Nanobody design against hydrogenase expression/formation protein HupJ

Target, HupJ from Methylocystaceae: MRELSDAAARGEKLADFYRRVHATSMRDSGLCNEALEVEPVGFRDFGPYALGVIVTPWFANLVVAAPREGAEAPFPDPARLQLRFPAGDVDFNVSEIDGFGRIAACSLFSPMDDFADHDAACTAARAALDALLDPALNETPKREPEPANALDRRALFGGRRRGDEEASP

Starting nanobody (VHH, 118 residues): QVQLVESGGGLVQPGGSLRLSCAASGFIFDSDAMIWVRQAPGKGPEWIAYILNGRPIPRDDSTKGRFTISRDNAKNTLYLQMTSLKPEDTALYYCARVKDLVVPKFYRGPGTQVTVSS

The site on HupJ combines helical residues (Tyr18, Val21, Ser25, Met26) with neighbouring strands and loops. At the start, the nanobody's CDR3 lies against the helical residues and target Trp58, while binder Ala33, Ile35, Tyr50 and Val98 surround target Leu31. Residues are numbered sequentially along each chain, not by an antibody scheme.

Every structure and binding outcome here is computed rather than measured. Each design is compared with the baseline, the best design up to that point.

1. V102I, in CDR3, has a negative predicted effect. Binder Val102 hydrogen-bonds through its backbone to target Tyr18. Isoleucine could make the same bond, yet the variant has no reliable placement on the target, so the extra methylene may be hard to accommodate.

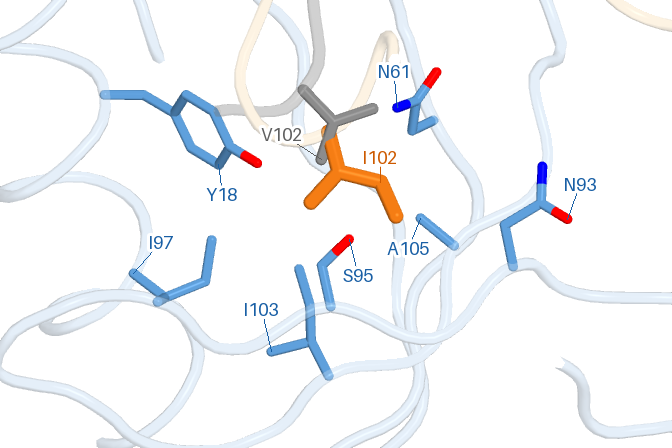
V102I, with the old side chain gray, the new one orange and target residues blue, including Tyr18, Asn61 and Ile97. The close-ups each come from a single predicted structure, whose polar contacts are dashed; a bond that most other predictions lack is treated as absent in the text.

2. V102T, at the same position, also gives a negative prediction. The complex becomes uncertain, and with it the backbone bond to target Tyr18. Threonine keeps valine's shape but replaces a methyl with a hydroxyl, so the two designs together suggest that both size and nonpolar character matter here.

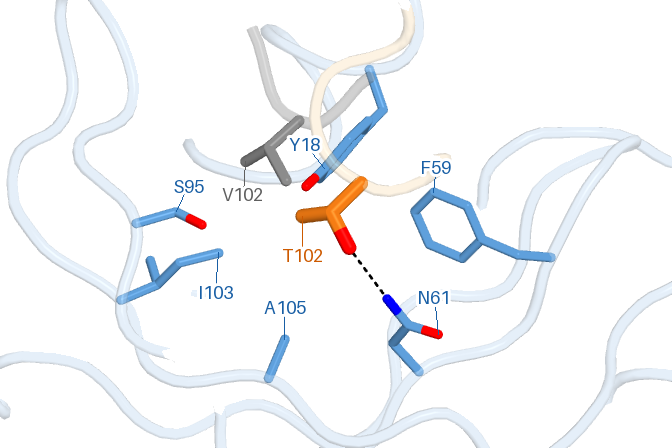
V102T among target residues including Tyr18, Phe59 and Asn61.

3. For K99E in CDR3, the predicted effect is negative. Binder Lys99 has no consistent target contact, but reversing its charge leaves the binding mode unresolved. No lost contact explains this.

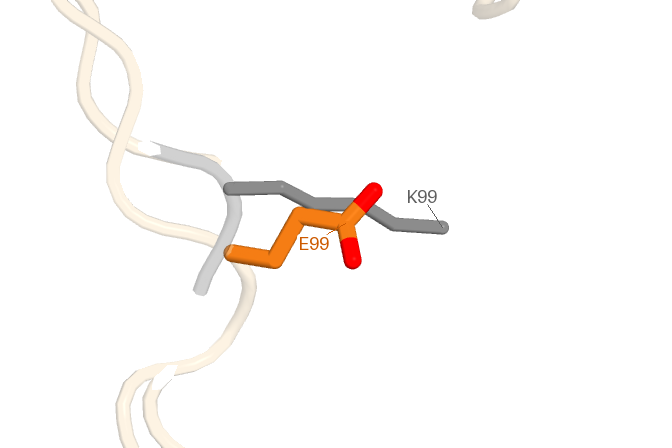
K99E, with no target residue near enough to draw.

4. The CDR3 mutation V103T is predicted to have a negative effect. Binder Val103 only grazes Glu96 and Ile97 on a target strand, and the threonine variant cannot be placed with confidence. A hydroxyl may be poorly suited beside a nonpolar side chain such as that of Ile97.

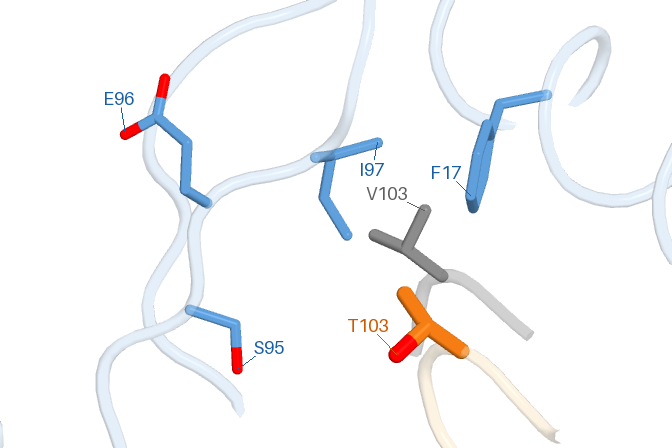
V103T near target Phe17, Ser95, Glu96 and Ile97.

5. With D100Q, also in CDR3, the prediction is negative. Binder Asp100 holds no steady contact with HupJ, yet the longer, neutral glutamine yields no dependable complex. Aspartate might help shape the loop, though the contacts do not show this.

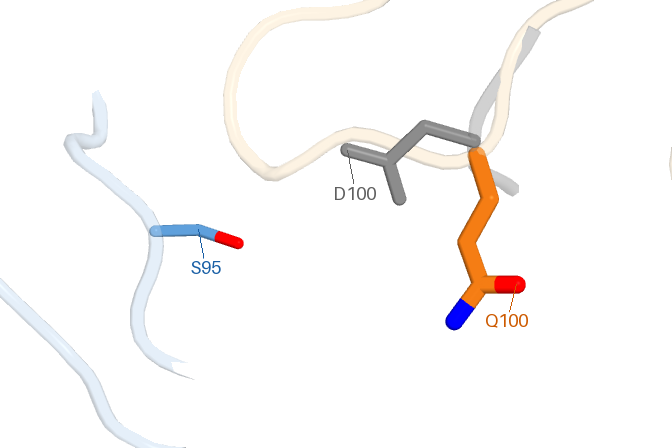
D100Q laid onto the earlier design's pose, beside target Ser95.

6. P104I has a negative predicted effect. Binder Pro104, in CDR3, rests against Val21 and Met26 on the target's helical surface, whereas the isoleucine variant finds no convincing fit. Since isoleucine is also hydrophobic, proline's compact ring or its restraint on the backbone probably matters.

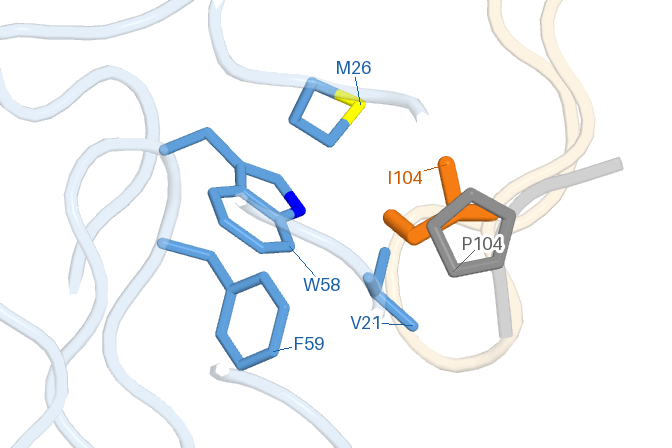
P104I with target Val21, Met26, Trp58 and Phe59.

7. In CDR1, A33M gives a negative predicted result. Binder Ala33 is part of the nonpolar cluster around target Leu31, and with methionine the nanobody's position becomes doubtful. The longer side chain may take up space that the leucine needs.

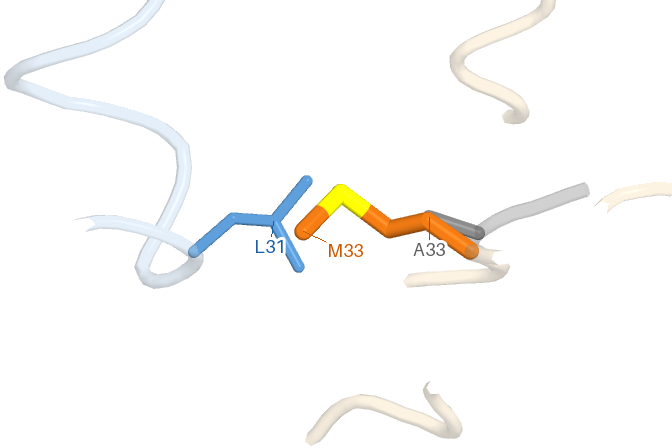
A33M superimposed on the earlier design's pose, next to target Leu31.

8. The predicted effect of V103Y in CDR3 is negative. Valine's light contact with target Glu96 and Ile97 gives way to an ill-defined complex. Tyrosine is much bulkier and, like threonine, carries a hydroxyl, so both results are consistent with a preference for a small nonpolar residue.

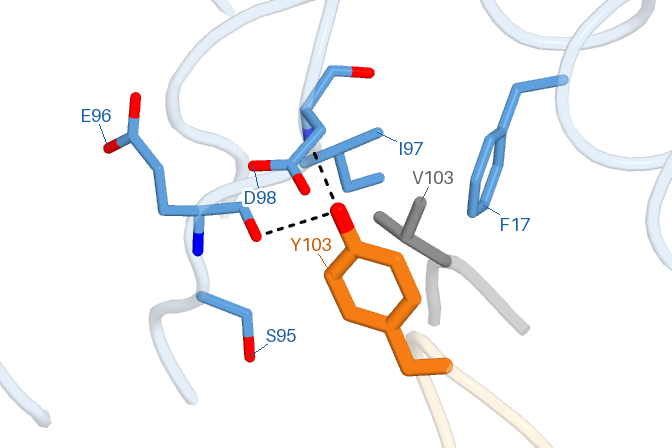
V103Y beside target Phe17 and Ser95 through Asp98.

9. F106N comes out negative in the prediction. Late in CDR3, binder Phe106 lies against target Ser25, Met26 and Ser29, while the asparagine variant has no trustworthy bound position. A small polar amide probably cannot replace the ring's broad packing surface. The starting sequence is still the baseline.

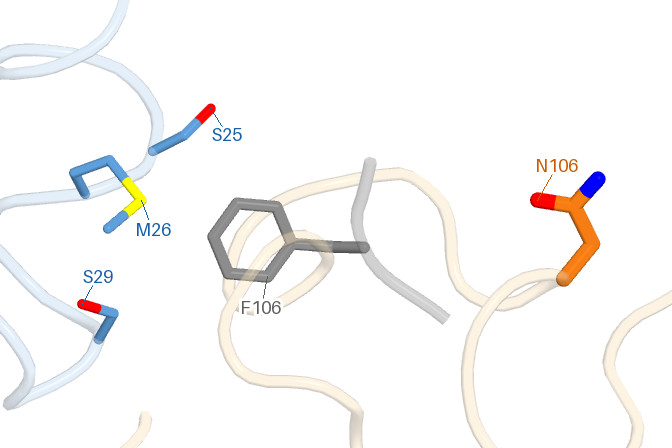
F106N laid onto the earlier design's pose, with target Ser25, Met26 and Ser29.

10. P56A, in CDR2, has a positive predicted effect. Neither proline nor alanine makes steady contact with the target, but nearby binder Asn53 gains a hydrogen bond to Ser110 in a target loop. Removing proline's backbone constraint may let CDR2 settle against that loop. P56A is carried into the new baseline.

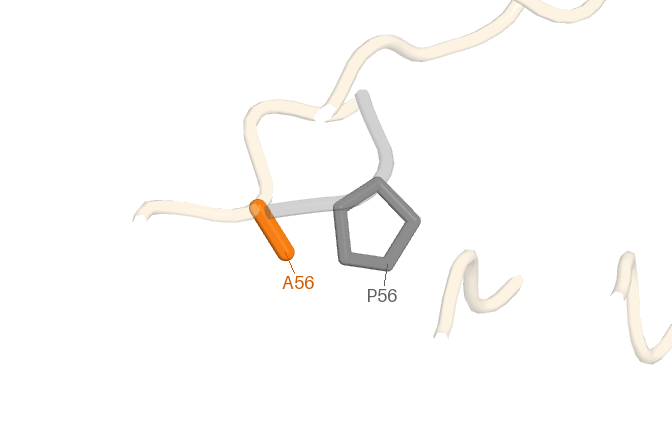
P56A, with no target residue within drawing range.

11. Adding F29S in CDR1 has a strongly positive predicted effect. Binder position 29 has no consistent target contact before or after, and binder Phe106 loses its contact with the target's own Ser29. The contacts therefore do not explain the gain, although replacing a large aromatic residue could alter how CDR1 sits. The baseline becomes F29S+P56A.

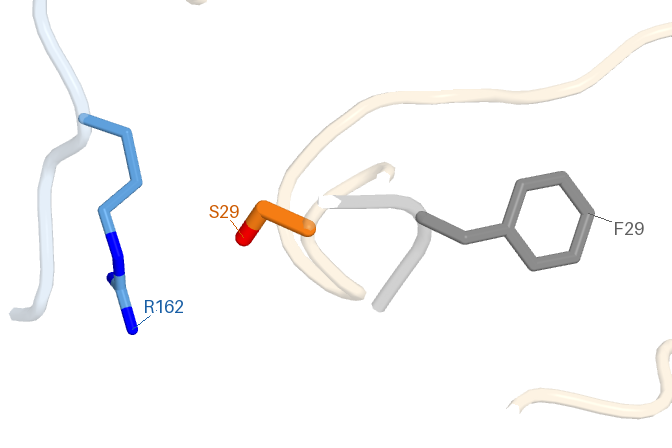
F29S, with the old binder laid onto the new pose and target Arg162 drawn.

12. For Y107W, at the end of CDR3, the predicted effect is negative. Neither aromatic side chain engages the target steadily, so the contacts offer no reason for the cost of the larger ring. The baseline keeps Tyr107.

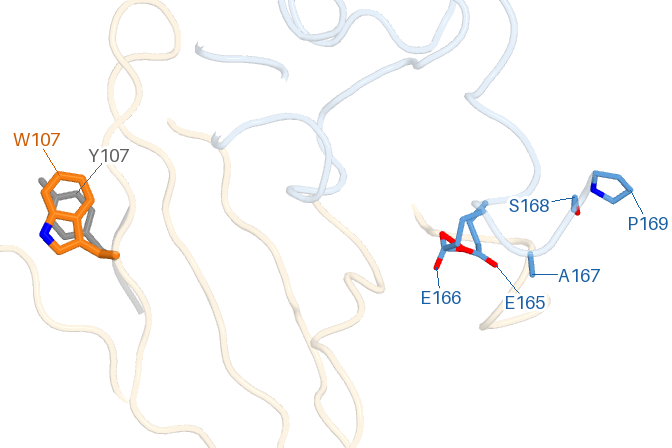
Y107W with target Glu165 through Pro169.

13. L52Y in CDR2 gives a strongly negative prediction. In the baseline, binder Leu52 sits against target Ser110 and Pro111, but with tyrosine no credible arrangement emerges. The long, rigid ring may crowd a spot that suits leucine's aliphatic branch, and the mutation is not kept.

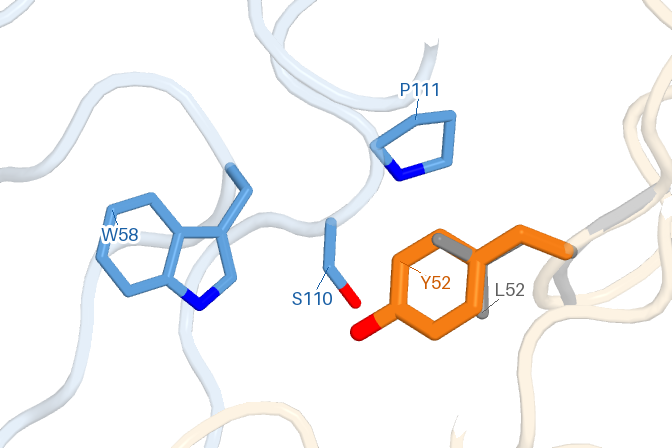
L52Y overlaid on the earlier design's pose, with target Trp58, Ser110 and Pro111.

14. The predicted effect of F106L in CDR3 is strongly negative. Binder Phe106 covers target Ser25 and Met26, whereas leucine only brushes Ser25 and the nanobody shifts on the target. Taken with F106N, this suggests that hydrophobicity alone is insufficient and that the ring's size and flat face matter. Phe106 stays.

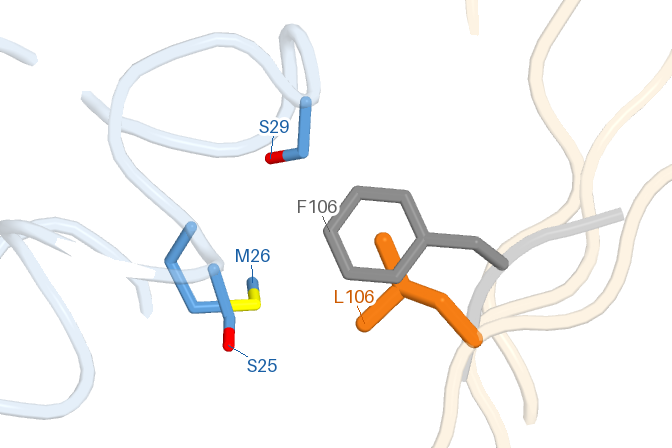
F106L beside target Ser25, Met26 and Ser29.

15. I57A, in CDR2, is about neutral in the prediction. Binder Ile57 leans on target Pro111 and Asp113, while alanine just reaches Asp113. Binder Arg55 loses its salt bridge to target Asp113, and binder Tyr50 trades its contact with target Gly30 for a hydrogen bond to that aspartate. Binder Trp47 gains packing against target Asp28 and a hydrogen bond to the backbone of target Ser29. These gains and losses plausibly cancel, and the baseline is unchanged.

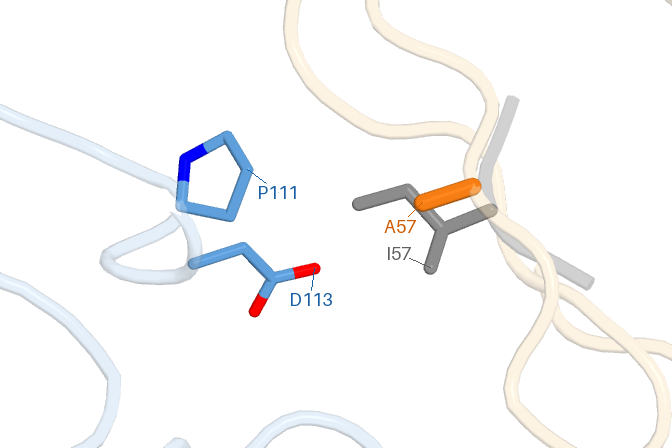
I57A next to target Pro111 and Asp113.

The best design overall is F29S+P56A, which has a confidently modelled interface and a large predicted improvement over the start: QVQLVESGGGLVQPGGSLRLSCAASGFISDSDAMIWVRQAPGKGPEWIAYILNGRAIPRDDSTKGRFTISRDNAKNTLYLQMTSLKPEDTALYYCARVKDLVVPKFYRGPGTQVTVSS

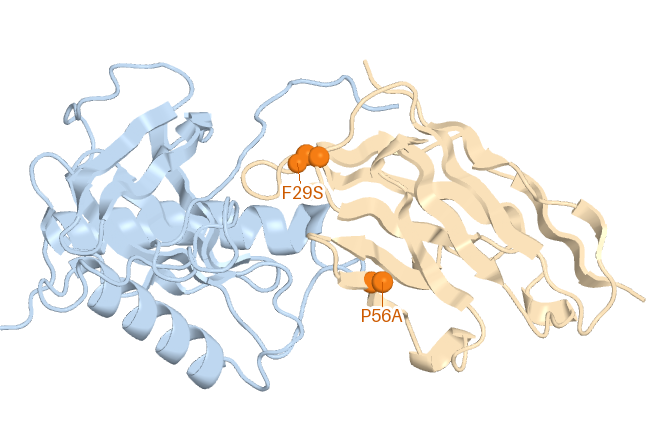
The whole final complex, with HupJ pale blue, the nanobody pale orange and the F29S+P56A side chains as orange spheres.

The predictions favor a binder that covers three patches of HupJ. At the first, binder Ala33, Ile35, Tyr50 and Val98 enclose target Leu31, while binder Trp47 and Tyr50 meet target Gly30. This patch appears to suit nonpolar and aromatic side chains, with alanine preferred to methionine at binder position 33.

At the second, the backbones of binder Leu101 and Val102 hydrogen-bond to target Trp58 and Tyr18, respectively, and binder Pro104 and Phe106 cover target Val21, Ser25 and Met26. Among the residues tried, the predictions favor valine at 102 and 103, proline at 104 and phenylalanine at 106.

At the third, CDR2 meets the target loop from Ser110 to Asp114. Binder Leu52 supplies aliphatic packing, Asn53 hydrogen-bonds to target Ser110, and the binder's positively charged Arg55 pairs with target Asp113 and Asp114. Binder position 57 accepts isoleucine or alanine.

Away from direct contact, the predictions favor serine at binder position 29 and alanine at 56, along with keeping Lys99, Asp100 and Tyr107. At the interface, they argue against added bulk at binder positions 33, 52, 102 and 103, hydroxyl groups on the CDR3 valine pair, and a smaller side chain in place of Phe106.